The target is a BAR domain-containing protein from a Deltaproteobacteria bacterium, possibly just one domain of it. Its site spans several helices and loops and is rich in charged side chains.

Target sequence: MSERMKMLKEVAICADKFPKKTESLGGIATEAFGNKHKAQIKSLENIANTALKVSDVLDYIKRQTGKSEQDKRWKSKQLGERLLNEIREHLKKDRDTVCKRLNITAEENHLEVYLLLIREFVRQVVIHYEYEISKL

Starting antibody Fv: VH: EVKLVESGGGLVKPGGSLKLSCTASGITFKNYAMSWVRQIPEKRLEWVASITGEDETYYPDSVKGRFTISRDNVRNILYLQMSSLRSEDTALYYCARSFLLLYWGQGTLVTVSS VL: DIVMTQAAFSNPVTLGTSASISCRSTKSLDYDGGKDFFYWYLQKPGQSPQLLIYQGSTRASGVPDRFSSSGSGTDFTLRISRVEAEDVGVYYCAQTEGFSVTFGGGTKLEIK

The predicted pose of the binder on its target:
Amino acid sequence: MSERMKMLKEVAICADKFPKKTESLGGIATEAFGNKHKAQIKSLENIANTALKVSDVLDYIKRQTGKSEQDKRWKSKQLGERLLNEIREHLKKDRDTVCKRLNITAEENHLEVYLLLIREFVRQVVIHYEYEISKL
Amino acid sequence: EVKLVESGGGLVKPGGSLKLSCTASGITFKNYAMSWVRQIPEKRLEWVASITGEDETYYPDSVKGRFTISRDNVRNILYLQMSSLRSEDTALYYCARSFLLLYWGQGTLVTVSS
Amino acid sequence: DIVMTQAAFSNPVTLGTSASISCRSTKSLDYDGGKDFFYWYLQKPGQSPQLLIYQGSTRASGVPDRFSSSGSGTDFTLRISRVEAEDVGVYYCAQTEGFSVTFGGGTKLEIK
Repeated sequence: MSERMKMLKEVAICADKFPKKTESLGGIATEAFGNKHKAQIKSLENIANTALKVSDVLDYIKRQTGKSEQDKRWKSKQLGERLLNEIREHLKKDRDTVCKRLNITAEENHLEVYLLLIREFVRQVVIHYEYEISKL
Repeated sequence: EVKLVESGGGLVKPGGSLKLSCTASGITFKNYAMSWVRQIPEKRLEWVASITGEDETYYPDSVKGRFTISRDNVRNILYLQMSSLRSEDTALYYCARSFLLLYWGQGTLVTVSS
Repeated sequence: DIVMTQAAFSNPVTLGTSASISCRSTKSLDYDGGKDFFYWYLQKPGQSPQLLIYQGSTRASGVPDRFSSSGSGTDFTLRISRVEAEDVGVYYCAQTEGFSVTFGGGTKLEIK
């Protein structure tokens, strides 16, 4: 199994443990955005899929959460802050776990693992959001 | 099919205590915030407690300090521990899933009377 | 704290005509996103409440297009065109702020 295939497999193992958080956040996103504001959560997914650095994703969430006092959607049930905390704290720990198990020491490869985890996490949030919207 | 079934209601004296249960099926219970909502017969609905999958709890001032919401994510049971009960707590108590309160149980009746 | 106010009864209506149910809040919902946290529930006789309208005006699955919701500021209206016998029940407006849910007192729809 190639080095890259081992990395993808370990990321997938971590991602199988995400559903408690991603389904909770997907439900919060359903309440915050509903069917009218789907573009906001879809934009997060697009950014996660194309980001070359973690700050691209974090800055988007910060910008959305920091909008005027009149836009409370990303503040609803602390959606924006909860997403930031998951990325900064929990996914960072998952990255360190994956890198330790695979003896990955290069900083570039640490970043790749982190971005893969973030993409998978955001993908699951959006999937659960779409699932809940389909029931409404 | 999502199904929520409440139990544990009954007659209790003022100042007494009662613990309600709600058994959930058809959902991945541990992943959803859950709520208790009460209804005075043929009158208004009132939200009384919510709990997240991470055990964060929320209450209105009317029950804060007297009611405790909790959950057993292994058995898929939501609880409401009520104490220092008053006559105004007499109501039909519903279990509901918090996101948009899309799914509701049938309710369990609590009567607080001398 | 926000209060949601409804009249306890609608004016009785003849089957096939229109009905309107009003809800008034003590806090304006005109801020961006505020109306997205406004809902209507229907409780039919002997049943639990069911979601009717969410995000202020979006019908839940299976809700006929003869139901509509509109409003701004502090005043909101649920309109039912071509009222049917199955529409009998109590209609509740609701508003959420975080995990806090505030219901109106409910309005009973009556048929002549």

HC and LC mark the binder's heavy and light chains, each numbered sequentially. All structures and outcomes here are computed, and none has been measured. Each round mutates the baseline, the best design so far.

Round 1. Under F to L at HC position 99 and S to R at LC position 57, predicted binding is far worse. HC F99 rests against target G27 and I28, while LC S57 grazes target K36. The variant cannot be placed reliably, so contacts offer no explanation. The baseline stays.

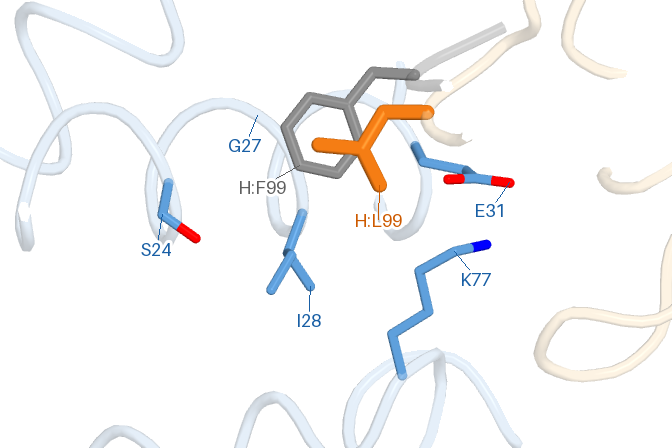
F to L at HC position 99, with the old side chain gray, the new one orange, and target residues including G27 and I28 blue. Dashes in these pictures mark polar contacts in a single prediction; the text counts only contacts that most of the models share.

Round 2. The mutations are N to E at HC position 31 and F to Y at LC position 99, and the result is a much looser predicted binder. HC N31 hydrogen-bonds to target E23, and LC F99 lies against target K77. Glutamate might repel E23, but no dependable pose emerges to check this. Both are dropped.

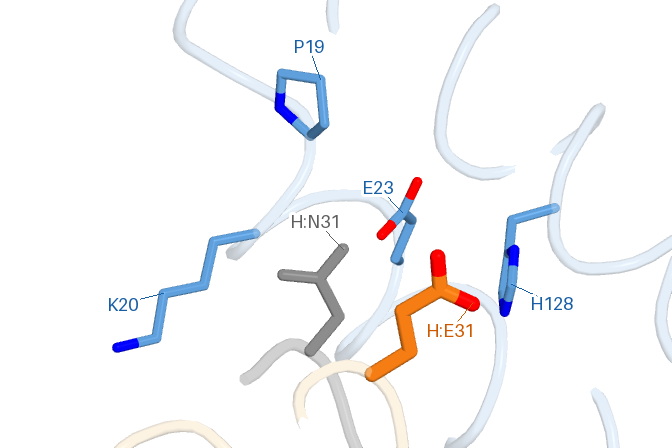
N to E at HC position 31, beside target K20 and E23.

Round 3. With F to N at HC position 99 and F to W at LC position 99, the binder is predicted to far outperform the baseline. HC N99 still touches target G27, and LC W99 keeps the contact with target K77. A small polar residue may suit these charged surroundings, and a broader ring may cover the lysine better, though neither effect is isolated. Both carry forward.

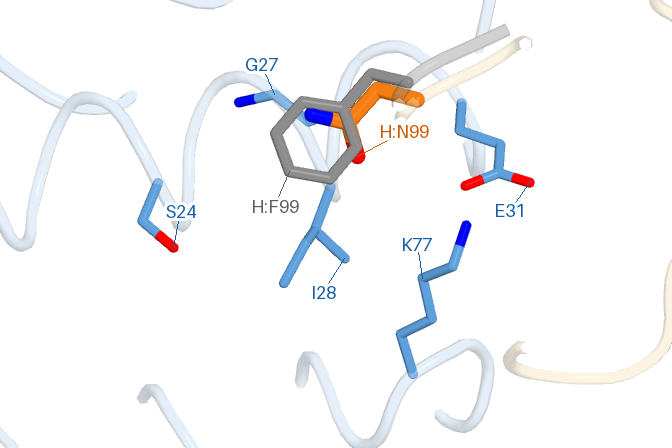
F to N at HC position 99, beside target G27, I28 and K77.

Round 4. With E to S at HC position 54 and D to E at LC position 36, modelled engagement is far worse. HC S54 loses a faint touch on target K21. LC E36 keeps its charge but loses the hydrogen bond to target H37 and the salt bridge to R73, suggesting that length matters. Backbone hydrogen bonds elsewhere also vanish, and the baseline stands.

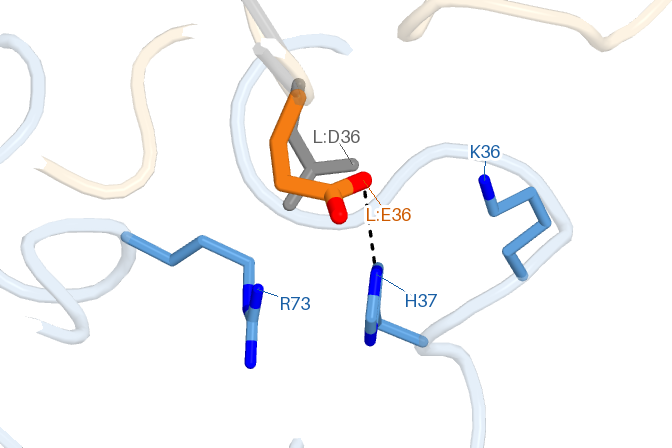
D to E at LC position 36, beside target H37 and R73.

Round 5. Pairing E to I at HC position 54 with Y to E at HC position 103 is predicted to be highly unfavorable. The original residues only brush target K21 and K135, and the variant's placement is uncertain, leaving the loss unexplained. Neither is kept.

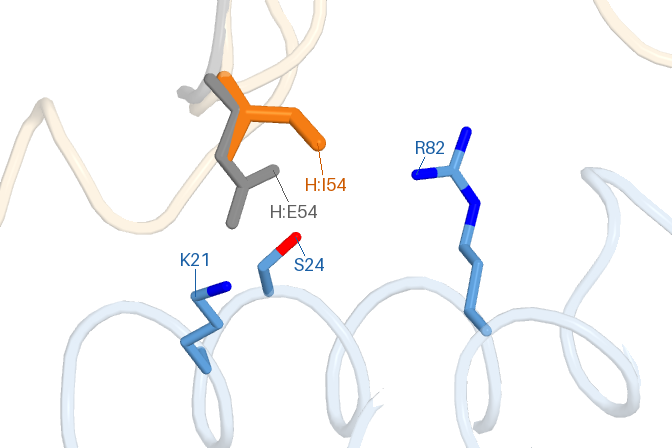
E to I at HC position 54, overlaid on the earlier pose near target K21, S24 and R82.

Round 6. Under N to Y at HC position 31 and W to Y at LC position 99, computed binding is worse. HC Y31 reaches target P19 but gives up the hydrogen bond to E23, while LC Y99 meets target K77 with a smaller ring. Either could be costly, and both are discarded.

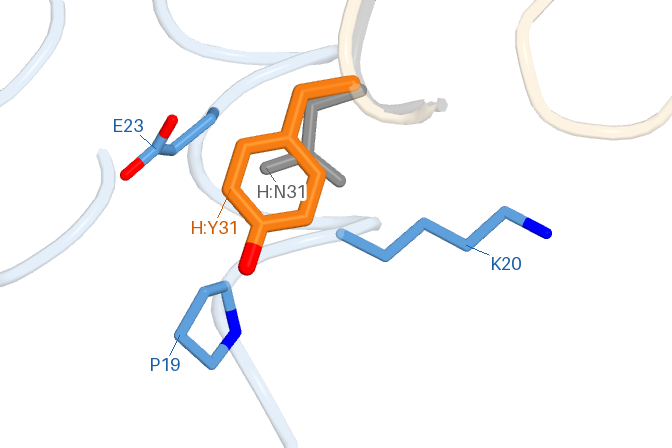
N to Y at HC position 31, beside target P19, K20 and E23.

Round 7. The mutations are G to L at LC position 56 and T to S at LC position 58, giving a tighter predicted binder. Position 56 makes no lasting target contact either way. LC S58 trades a graze of target K36 for a hydrogen bond to N35, and LC Y39 gains one to target E31. These polar contacts may explain the gain. This becomes the baseline.

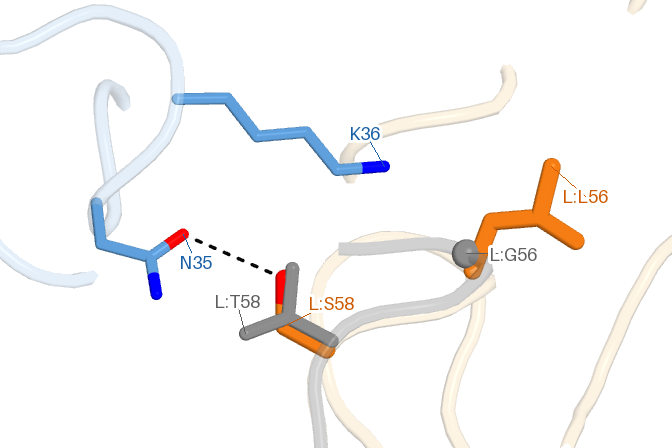
G to L at LC position 56 and T to S at 58, near target N35 and K36.

Round 8. With E to Y at HC position 54 and G to E at LC position 33, the binder is expected to fall far short of the baseline. HC Y54 still meets target K21. LC E33 brings negative charge close to target D71, plausibly causing repulsion, and LC Y31 and F37 lose contact with target K72. Neither mutation is kept.

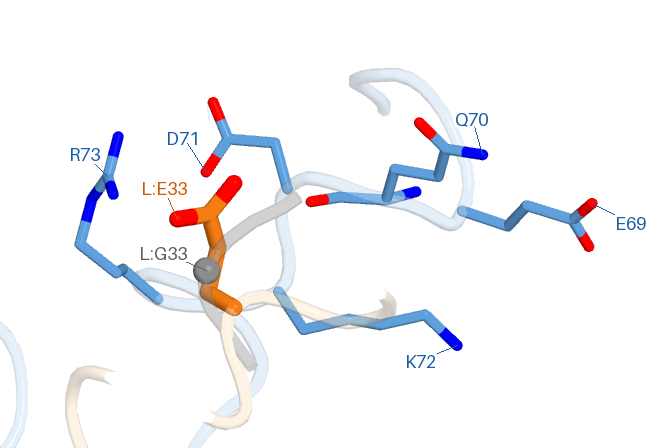
G to E at LC position 33, beside target D71, K72 and R73.

Round 9. With Q to D at LC position 55 and S to G at LC position 57, predicted engagement is worse. The shorter LC D55 no longer reaches the backbone of target F33, and LC G57 loses serine's hydrogen bond to target K36. Other bonds to target E31 and N35 also go, apparently outweighing a new salt bridge from LC D36 to target K36. The baseline holds.

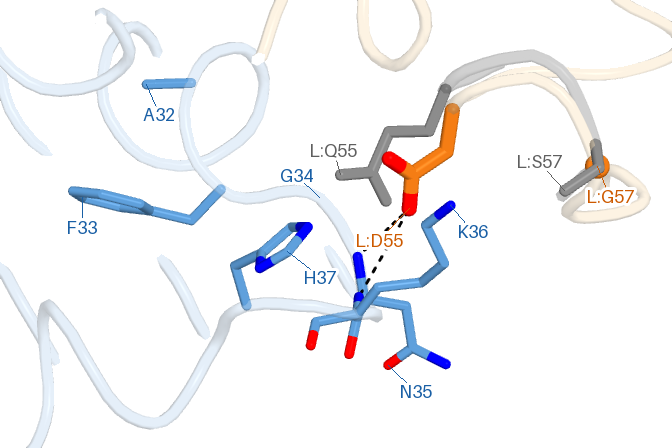
Q to D at LC position 55 and S to G at 57, along target A32 to H37.

Round 10. Combining F to R at LC position 37 with S to Y at LC position 58 is computed to be strongly unfavorable. LC F37 nestles among target E31, A32, K72 and S76, whereas arginine only skims S76. LC Y58 touches target N35 without serine's hydrogen bond, and LC Q55 and S57 lose their bonds to target K36. Both mutations are rejected.

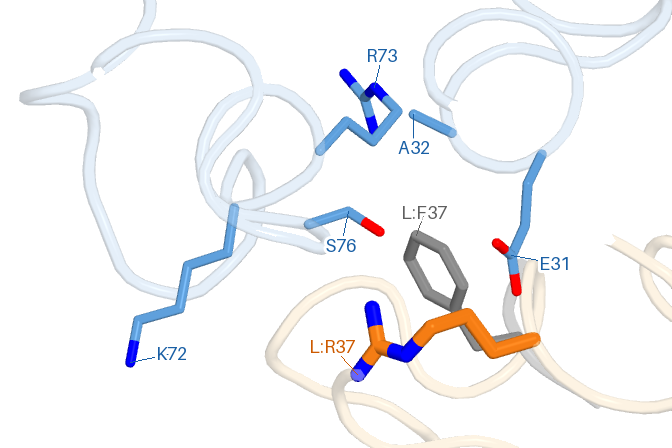
F to R at LC position 37, among target E31, A32, K72 and S76.

Round 11. Under D to G at LC position 32 and G to N at LC position 33, predicted binding is about unchanged. A hydrogen bond to target S68 gives way to bonds with target Q70, D71 and K72. Losses at LC F37 and Y39 may offset these, and the baseline stays.

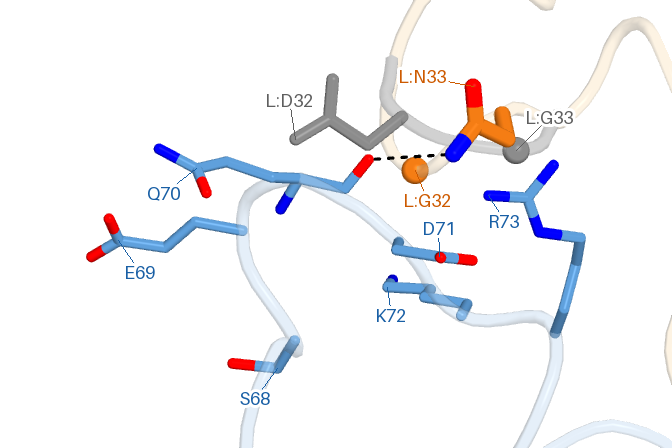
D to G at LC position 32 and G to N at 33, along target S68 to R73.

Round 12. The mutations are N to R at HC position 31 and F to S at LC position 37, yielding a far looser predicted binder. They replace a hydrogen-bond partner of target E23 and the ring against target A32 and K72. Without a trustworthy pose, the cause remains open. Neither carries forward.

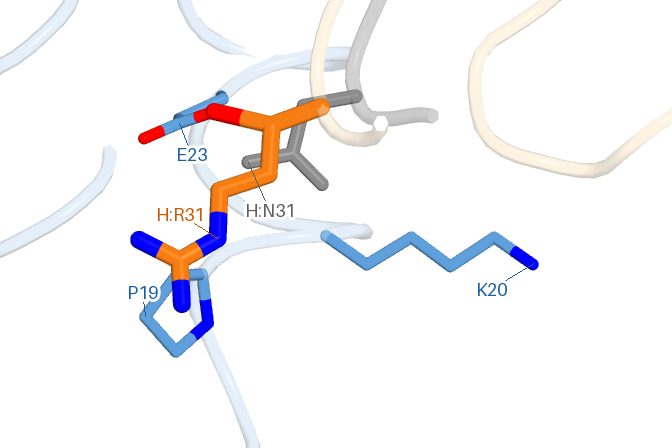
N to R at HC position 31, beside target P19, K20 and E23.

Round 13. With R to G at HC position 97 and Y to E at LC position 54, the modelled binder greatly underperforms the baseline. HC R97 forms a salt bridge with target E132, which glycine cannot do. LC Y54, a framework residue, bonds to target N35 and leans on L136. The new arrangement is uncertain, and both are dropped.

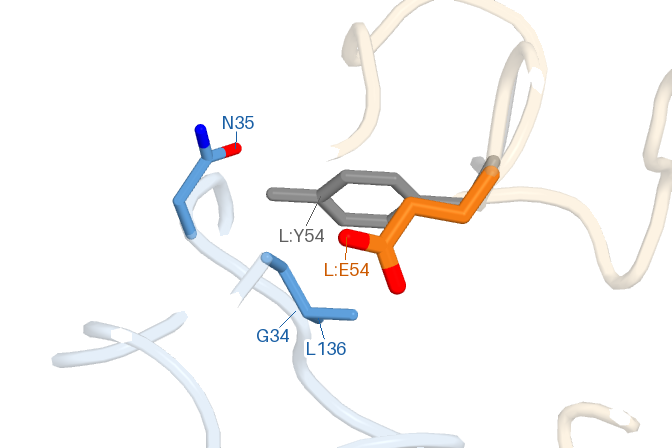
Y to E at LC position 54, overlaid on the earlier pose near target N35 and L136.

Round 14. With Y to L at HC position 58 and D to H at LC position 36, computed engagement is much poorer. Leucine lacks the hydroxyl that presumably bonds to target R82. Histidine only grazes target H37 and R73, losing the same bonds that glutamate does. The baseline remains.

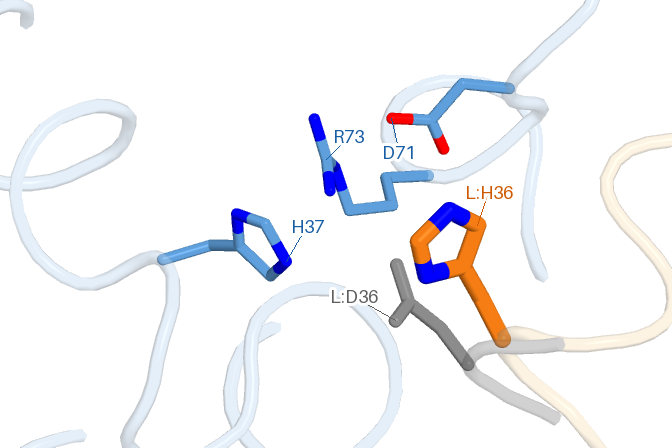
D to H at LC position 36, beside target H37 and R73.

Round 15. Pairing A to E at HC position 33 with A to V at LC position 60 is predicted to be favorable. HC E33 hydrogen-bonds to target S24, where alanine makes no stable contact. LC V60, like alanine, just brushes target L136. HC L100 gains a backbone bond to target E31, while HC Y32 and LC Y39 lose hydrogen bonds. Glutamate's reach may help, but it is not tested alone. Both are kept.

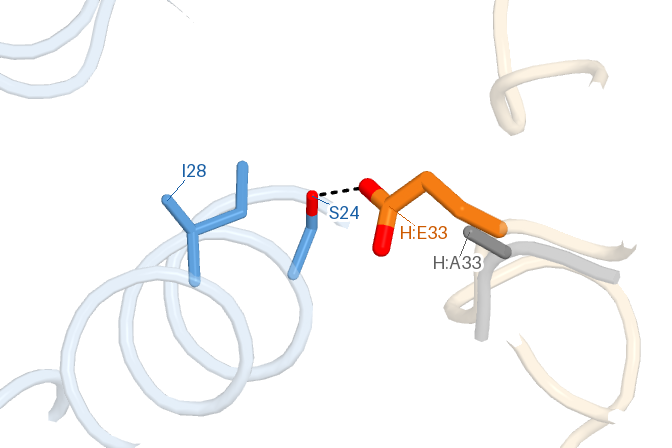
A to E at HC position 33, beside target S24 and I28.

Round 16. Under R to H at HC position 97 and Q to L at LC position 55, predicted binding is worse. HC H97 loses the salt bridge to target E132, and LC L55 has no side-chain amide to bond with the target backbone around F33 to K36. Either loss could account for the decline, and neither mutation is kept.

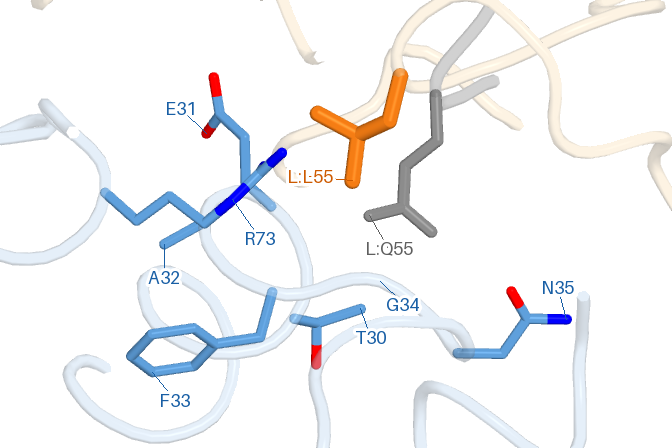
Q to L at LC position 55, along target T30 to N35.

The best design comes from round 15. It carries HC E33 and N99 with LC L56, S58, V60 and W99. Its interface is confidently modelled, and its predicted binding is far better than the start's.

Final sequence: VH: EVKLVESGGGLVKPGGSLKLSCTASGITFKNYEMSWVRQIPEKRLEWVASITGEDETYYPDSVKGRFTISRDNVRNILYLQMSSLRSEDTALYYCARSNLLLYWGQGTLVTVSS VL: DIVMTQAAFSNPVTLGTSASISCRSTKSLDYDGGKDFFYWYLQKPGQSPQLLIYQLSSRVSGVPDRFSSSGSGTDFTLRISRVEAEDVGVYYCAQTEGWSVTFGGGTKLEIK

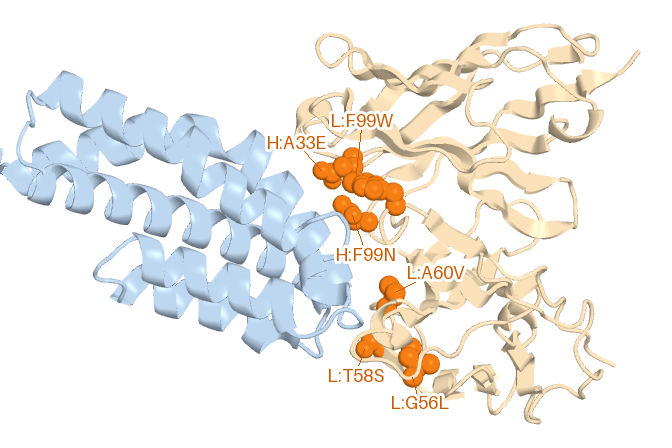
The final complex, with the target pale blue, the binder pale orange and mutated side chains as orange spheres.

The predictions favor polar side chains of well-matched length: LC D36 for target H37 and R73, LC Q55 for the target backbone around F33 to K36, and serines at LC 57 and 58 for target K36 and N35. They also favor HC N31 at target E23, HC E33 at target S24, HC Y58 at target R82, HC R97 at target E132, and the small, polar HC N99 near target G27. Aromatic rings supply packing, with LC F37 near target A32 and K72, LC Y54 on target L136, and LC W99 on target K77.

The predictions disfavor resizing these polar anchors, removing those rings, and adding acids beside target E23 or D71. Because every mutation is tested with a partner, each single-position preference remains an inference.